Researcher: The target is a HigA family addiction module antitoxin from Alphaproteobacteria: MADGTLRDQSIEPSHPGELLGEIVIPGTGLPKTHIAQRLHLSRQTLHDIITRKQPVTPTVAAKLGKLFGNGAGFWIRMQATYDTWHAEHDVDVSQIETLDMA

The starting nanobody, numbered sequentially along its chain, is: QVQLVESGGGLVQAGGSLRLSCAASGSIFSFNSMGWYRQAPGKQREVVATSILSVIGYYADSVKGRFTISRDNDKNTVDLQMNNLKPEDTADYYCRATRRGRSGPQVVYWGQGTQVTVSS

Modeller: All structures and binding changes here are computed predictions, not measurements.

Researcher: What does mutating the binder's serine 33 to asparagine, in CDR1, do?

Modeller: It is predicted to impair binding. Ser33 only grazes the target's Gly27, and the variant has no reliable placement, so the contacts leave the cause open.

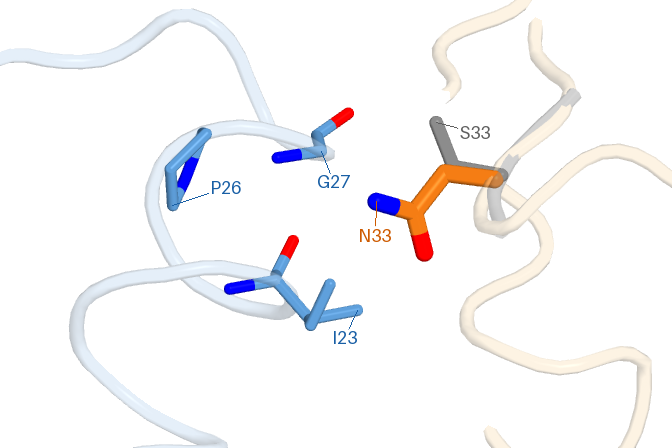
Serine 33 (gray) to asparagine (orange), overlaid on the earlier pose, with target Ile23, Pro26 and Gly27 in blue. Only one of the repeated predictions is pictured each time, with dashes for its possible hydrogen bonds; the text counts only contacts that most of the models share.

Researcher: And leucine 53 to phenylalanine, in CDR2?

Modeller: It ranks lower. Leu53 rests against the target's Leu19 and Ile23, while the variant's pose is uncertain. A rigid ring may suit that helical surface less well.

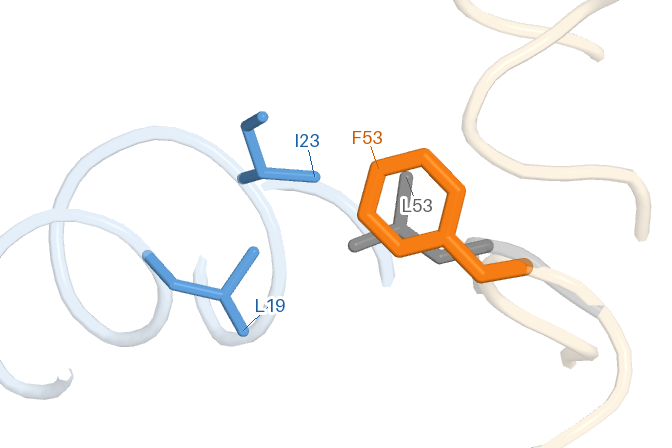
Leucine 53 to phenylalanine, beside target Leu19 and Ile23.

Researcher: What about tyrosine 58 to asparagine, also in CDR2?

Modeller: It is predicted to bind far worse. Tyr58 lies against the target's Thr28, Leu30 and Arg38, hydrogen bonding to the arginine. The variant finds no convincing pose, probably because a small amide cannot cover that surface.

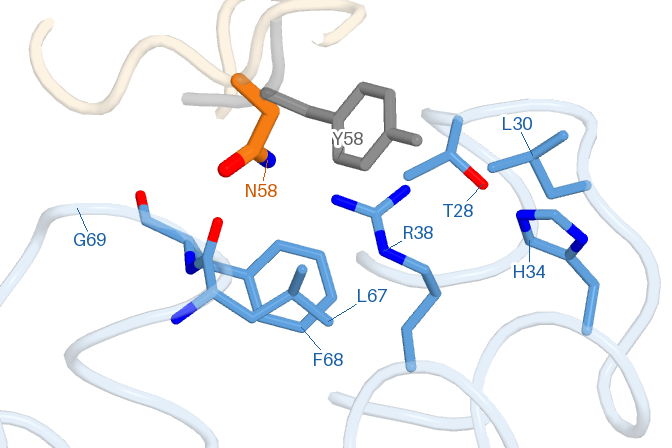
Tyrosine 58 to asparagine, overlaid on the earlier pose, with target Thr28, Leu30 and Arg38.

Researcher: And tyrosine 58 to arginine?

Modeller: That also ranks far lower, with no dependable pose. Arginine is long, but it gives up the ring and may be repelled by the target's Arg38.

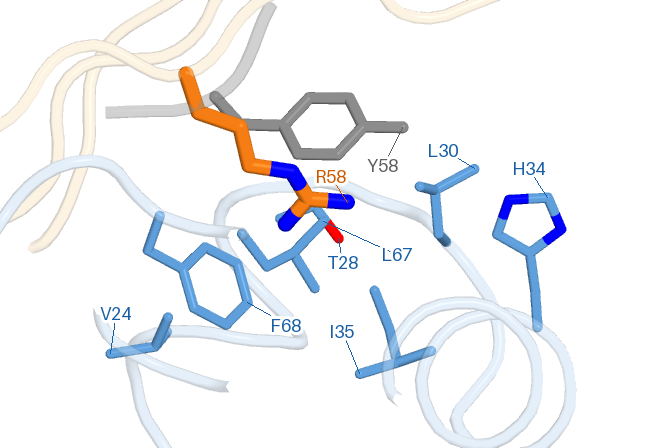
Tyrosine 58 to arginine, overlaid on the earlier pose, with target Thr28, Leu30 and Leu67.

Researcher: What about asparagine 32 to threonine, in CDR1, with tyrosine 58 to phenylalanine?

Modeller: The modelled interaction gets weaker. Asn32 touches the target's Ile23, and phenylalanine lacks the hydroxyl available for bonding to target Arg38. With two mutations and an uncertain pose, neither can be singled out.

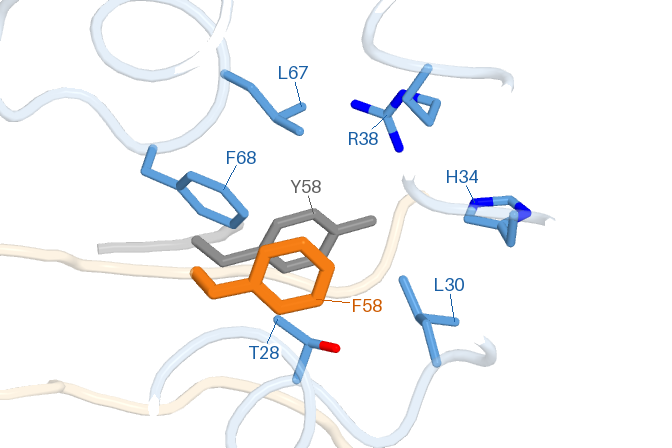
Tyrosine 58 to phenylalanine, near target Thr28, Leu30 and Arg38.

Researcher: In CDR3, how do arginine 96 to methionine and glutamine 106 to arginine fare together?

Modeller: They are predicted to impair binding. Arg96 hydrogen bonds to the backbone of target Pro26 and Gly27, and Gln106 leans on that proline. Methionine cannot donate those bonds, a plausible cost, though the pair yields no clear pose to confirm it.

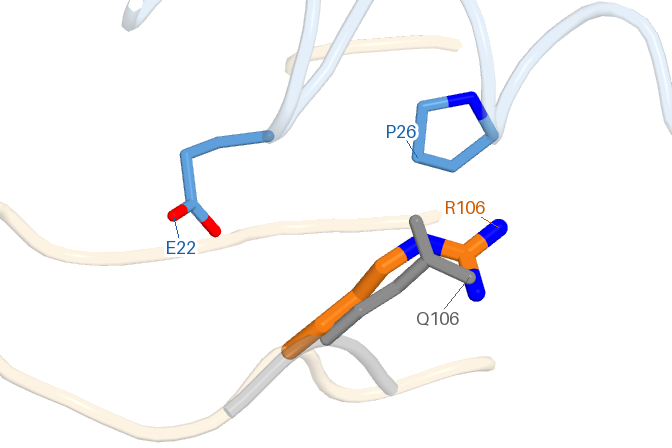
Glutamine 106 to arginine, near target Glu22 and Pro26.

Researcher: And asparagine 32 to aspartate?

Modeller: It is predicted to improve binding, replacing the starting design as the running best. Asp32 keeps the contact with target Ile23, and the binder's Tyr58 now reaches target Leu67. The mutation adds negative charge with little change in shape, but its local contact doesn't explain the gain.

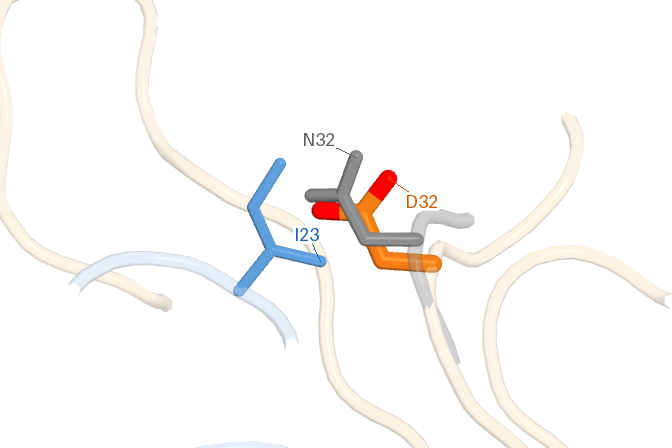
Asparagine 32 to aspartate, beside target Ile23.

Researcher: What about threonine 50 to arginine, in CDR2?

Modeller: This is expected to be a far weaker binder. Thr50 hydrogen bonds to the backbone of target Gly27 and sits against Thr28. The variant cannot be placed reliably, suggesting that arginine is too bulky for such a close approach.

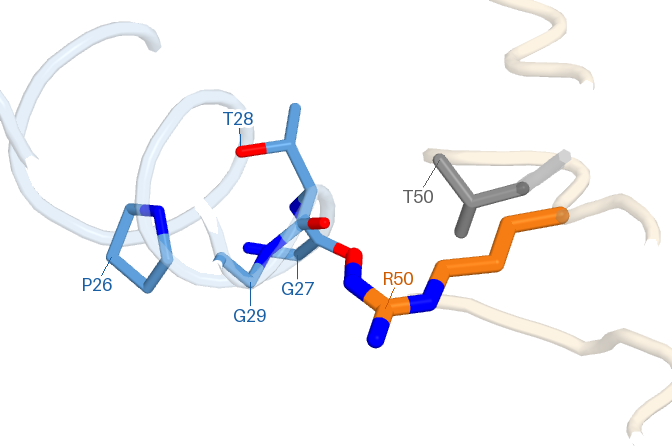
Threonine 50 to arginine, near target Gly27 and Thr28.

Researcher: And isoleucine 56 to methionine, in the same loop?

Modeller: The modelled interaction gets stronger, and this becomes the running best. Going into this step, Ile56 contacts the target's Val24, Phe68, Asn70 and Phe74. Met56 keeps these and adds Trp75, so its longer, flexible chain may fit this largely hydrophobic patch better.

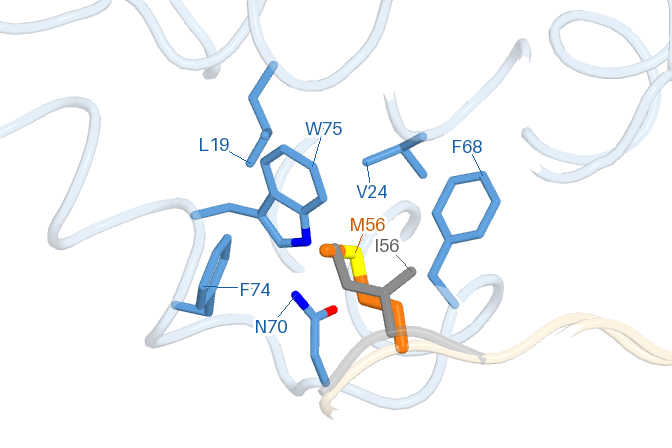
Isoleucine 56 to methionine, among target Val24, Phe68, Phe74 and Trp75.

Researcher: What does glutamine 106 to lysine do?

Modeller: It ranks lower. Both side chains touch the target's Pro26. Positive charge may be unwelcome here, which would also fit the earlier pair containing Arg106.

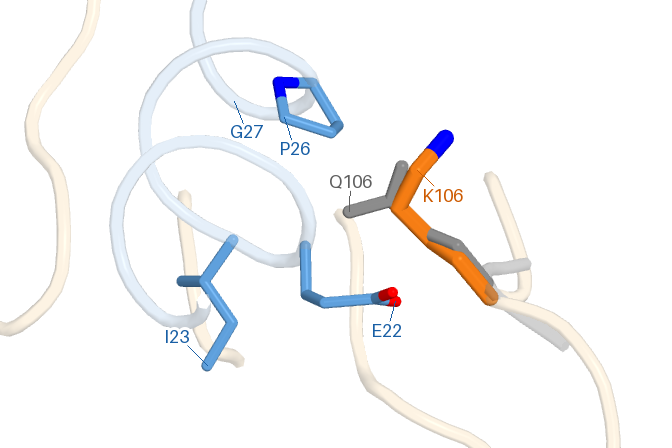
Glutamine 106 to lysine, near target Glu22 and Pro26.

Researcher: And serine 33 to alanine?

Modeller: Predicted binding is about the same, and Ser33 stays. Either residue rests on the target's Gly27, so the hydroxyl seems dispensable. Given the asparagine result, small size may matter more.

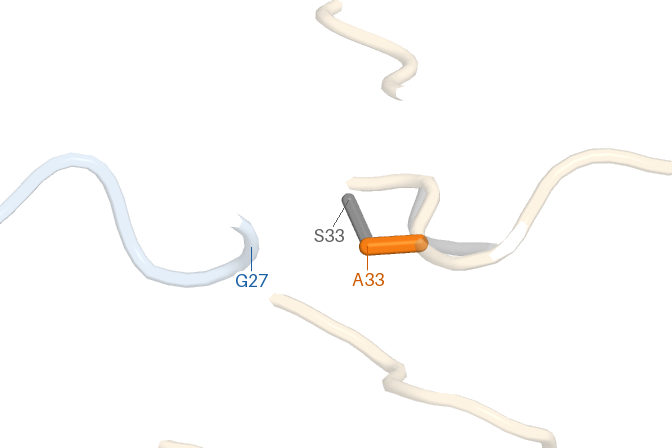
Serine 33 to alanine, beside target Gly27.

Researcher: What about methionine 56 to valine with arginine 100 to valine, in CDR3?

Modeller: The pair is predicted to bind far worse. Met56 occupies the hydrophobic patch and Arg100 lies against the target's Ile23. Shortening both leaves no trustworthy pose, and this step cannot separate their effects.

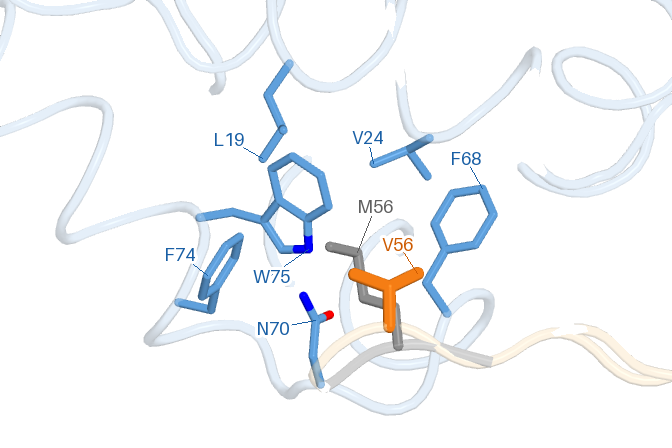
Methionine 56 to valine, among target Val24, Phe68 and Trp75.

Researcher: And methionine 56 to valine alone?

Modeller: It too ranks far lower, so Met56 stays. Val56 retains the target's Val24, Phe68 and Asn70 but loses Phe74 and Trp75. The binder's Ile52 and Val55 pick up target Ile23 and Phe74 respectively, without compensating. Reach from position 56 appears important.

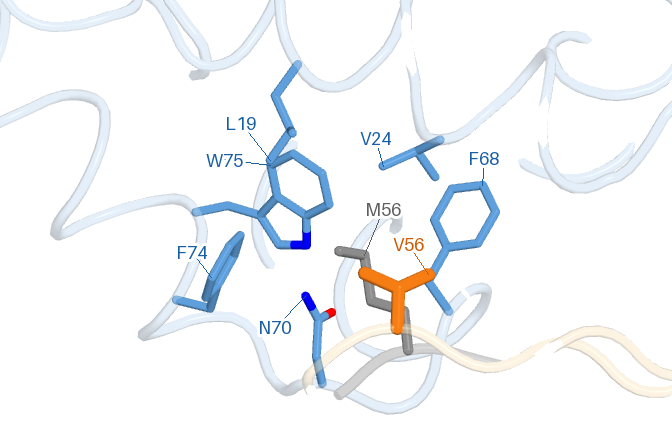
Methionine 56 to valine, with target Asn70, Phe74 and Trp75.

Researcher: How about tyrosine 58 to phenylalanine with arginine 100 to lysine?

Modeller: This is expected to be a stronger binder, and both mutations carry forward. Phe58 loses hydrogen bonds to the target's His34 and Arg38 but still covers Thr28, Leu30, Arg38 and Leu67, suggesting that the ring matters more than the hydroxyl. Lys100 keeps target Ile23 and adds Glu22, whose negative charge may suit it. The binder's Thr50 slips off target Thr28. Neither mutation can take the credit alone.

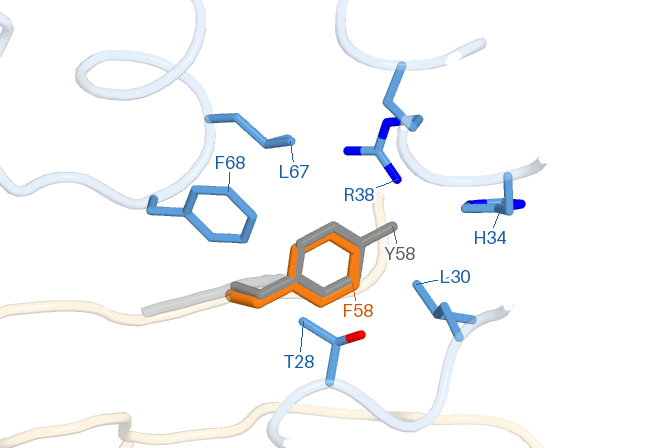
Tyrosine 58 to phenylalanine, near target Leu30, His34, Arg38 and Leu67.

Researcher: And lysine 100 to phenylalanine?

Modeller: The modelled interaction gets much weaker. Phe100 still touches the target's Glu22 and Ile23, so the likely loss is a flexible, positive side chain beside the glutamate.

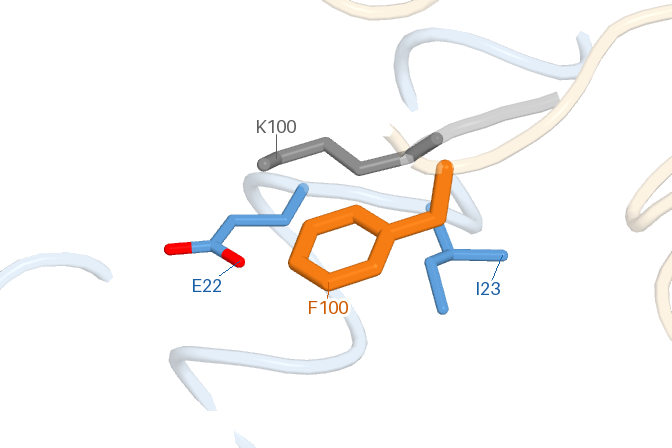
Lysine 100 to phenylalanine, beside target Glu22 and Ile23.

Researcher: What about leucine 53 to phenylalanine with tyrosine 59 to histidine, both in CDR2?

Modeller: They are predicted to impair binding. Phe53 keeps the target's Leu19 and Ile23, while His59 loses tyrosine's faint contact with target Arg38. Target Thr28 now meets the binder's Thr50 instead of Phe58. The cause is unclear, although Phe53 also ranks lower alone.

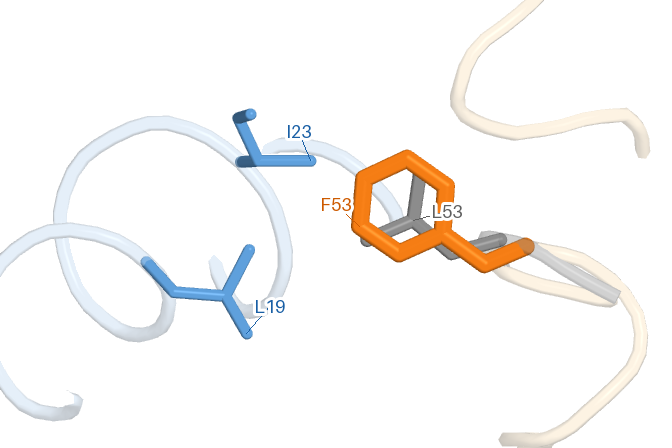
Leucine 53 to phenylalanine, with target Leu19 and Ile23.

Researcher: And threonine 98 to lysine, in CDR3?

Modeller: It is predicted to bind worse. Thr98 only brushes the target's Pro26 and Gly27, whereas Lys98 presses on Pro26. The binder's Gln106 gains a hydrogen bond to the backbone of target Glu22, but its Tyr37 loses one to target Gly29, and its Leu53 leaves target Leu19. The longer chain may shift the wider interface.

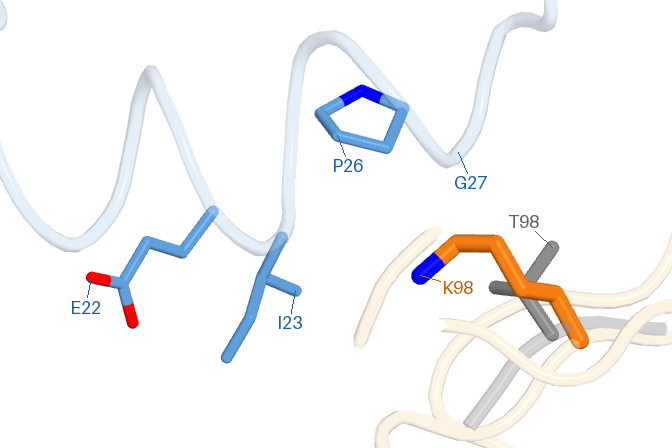
Threonine 98 to lysine, near target Glu22, Pro26 and Gly27.

Researcher: How do valine 55 to isoleucine, in CDR2, and glutamine 106 to isoleucine fare?

Modeller: The pair ranks higher and becomes the running best. Val55 merely skims the target's Phe68, Gly69, Asn70 and Phe74, while Ile55 settles against Phe74. Ile106 keeps the contact with target Pro26, offering that ring a nonpolar partner. Either mutation could be responsible.

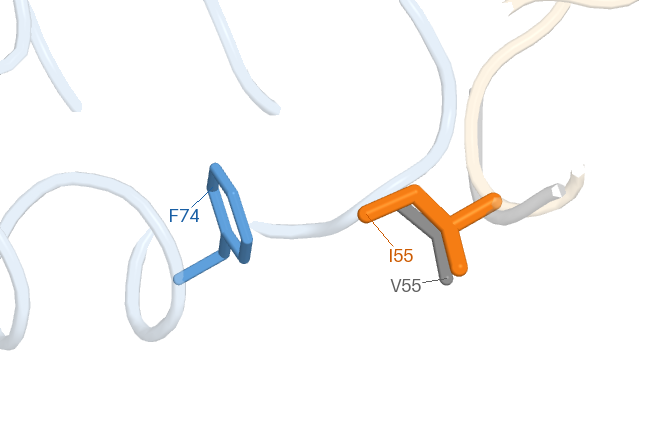
Valine 55 to isoleucine, beside target Phe74.

Researcher: And isoleucine 55 to valine with phenylalanine 58 to alanine?

Modeller: This is expected to be a weaker binder, so neither is kept. Val55 again only skims the target's Phe74, and Ala58 gives up the ring's contacts with target Leu30, Arg38 and Leu67. Lost packing at either position may contribute.

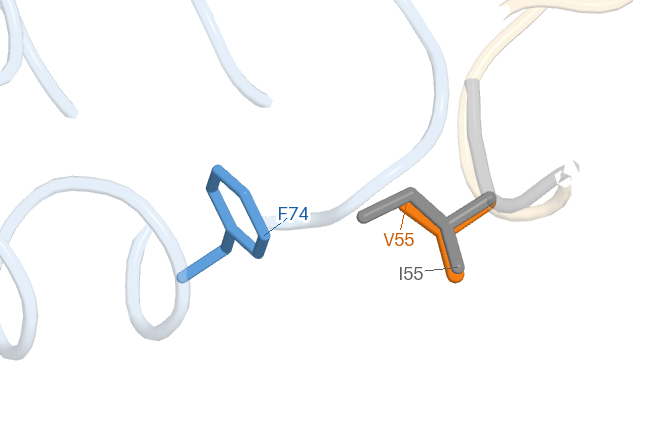
Isoleucine 55 to valine, beside target Phe74.

Researcher: Which design ranks highest overall?

Modeller: The one carrying Asp32, Ile55, Met56, Phe58, Lys100 and Ile106. It has a confidently modelled interface and is predicted to bind far better than the start. Its sequence is: QVQLVESGGGLVQAGGSLRLSCAASGSIFSFDSMGWYRQAPGKQREVVATSILSIMGFYADSVKGRFTISRDNDKNTVDLQMNNLKPEDTADYYCRATRKGRSGPIVVYWGQGTQVTVSS

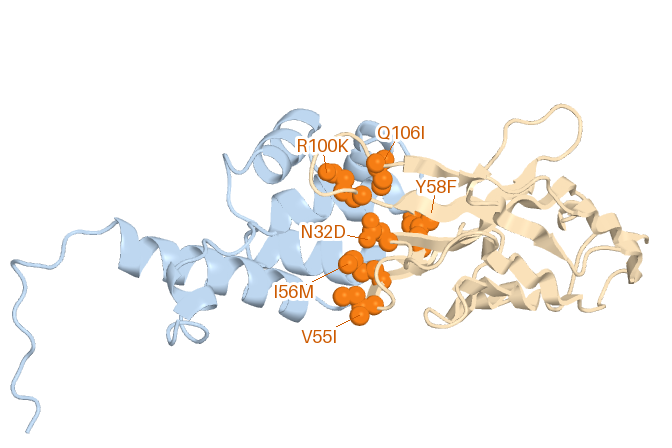
The final complex, with the target pale blue, the binder pale orange and the mutated side chains as orange spheres.

Researcher: What does this target want from a binder?

Modeller: The predictions favor hydrophobic packing from CDR2: a long, flexible Met56 against the target's Val24, Phe68 and Trp75, an aromatic ring at 58 over target Leu30, Arg38 and Leu67, and Leu53 on target Leu19 and Ile23. Isoleucines at 55 and 106 are favored as a pair, along with aspartate at 32 and a positive side chain at 100 near target Glu22.

Around these, the binder's Tyr37, Thr50, Gly57 and Arg96 hydrogen bond to the target's backbone, and its framework Asp61 forms a salt bridge with target Arg38. Of those, only 50 and 96 are tested, the latter within a pair.

The predictions disfavor valine at 56, losing the ring at 58, phenylalanine at 53 or 100, positive charge at 106, and the larger side chains tried at 33, 50 and 98.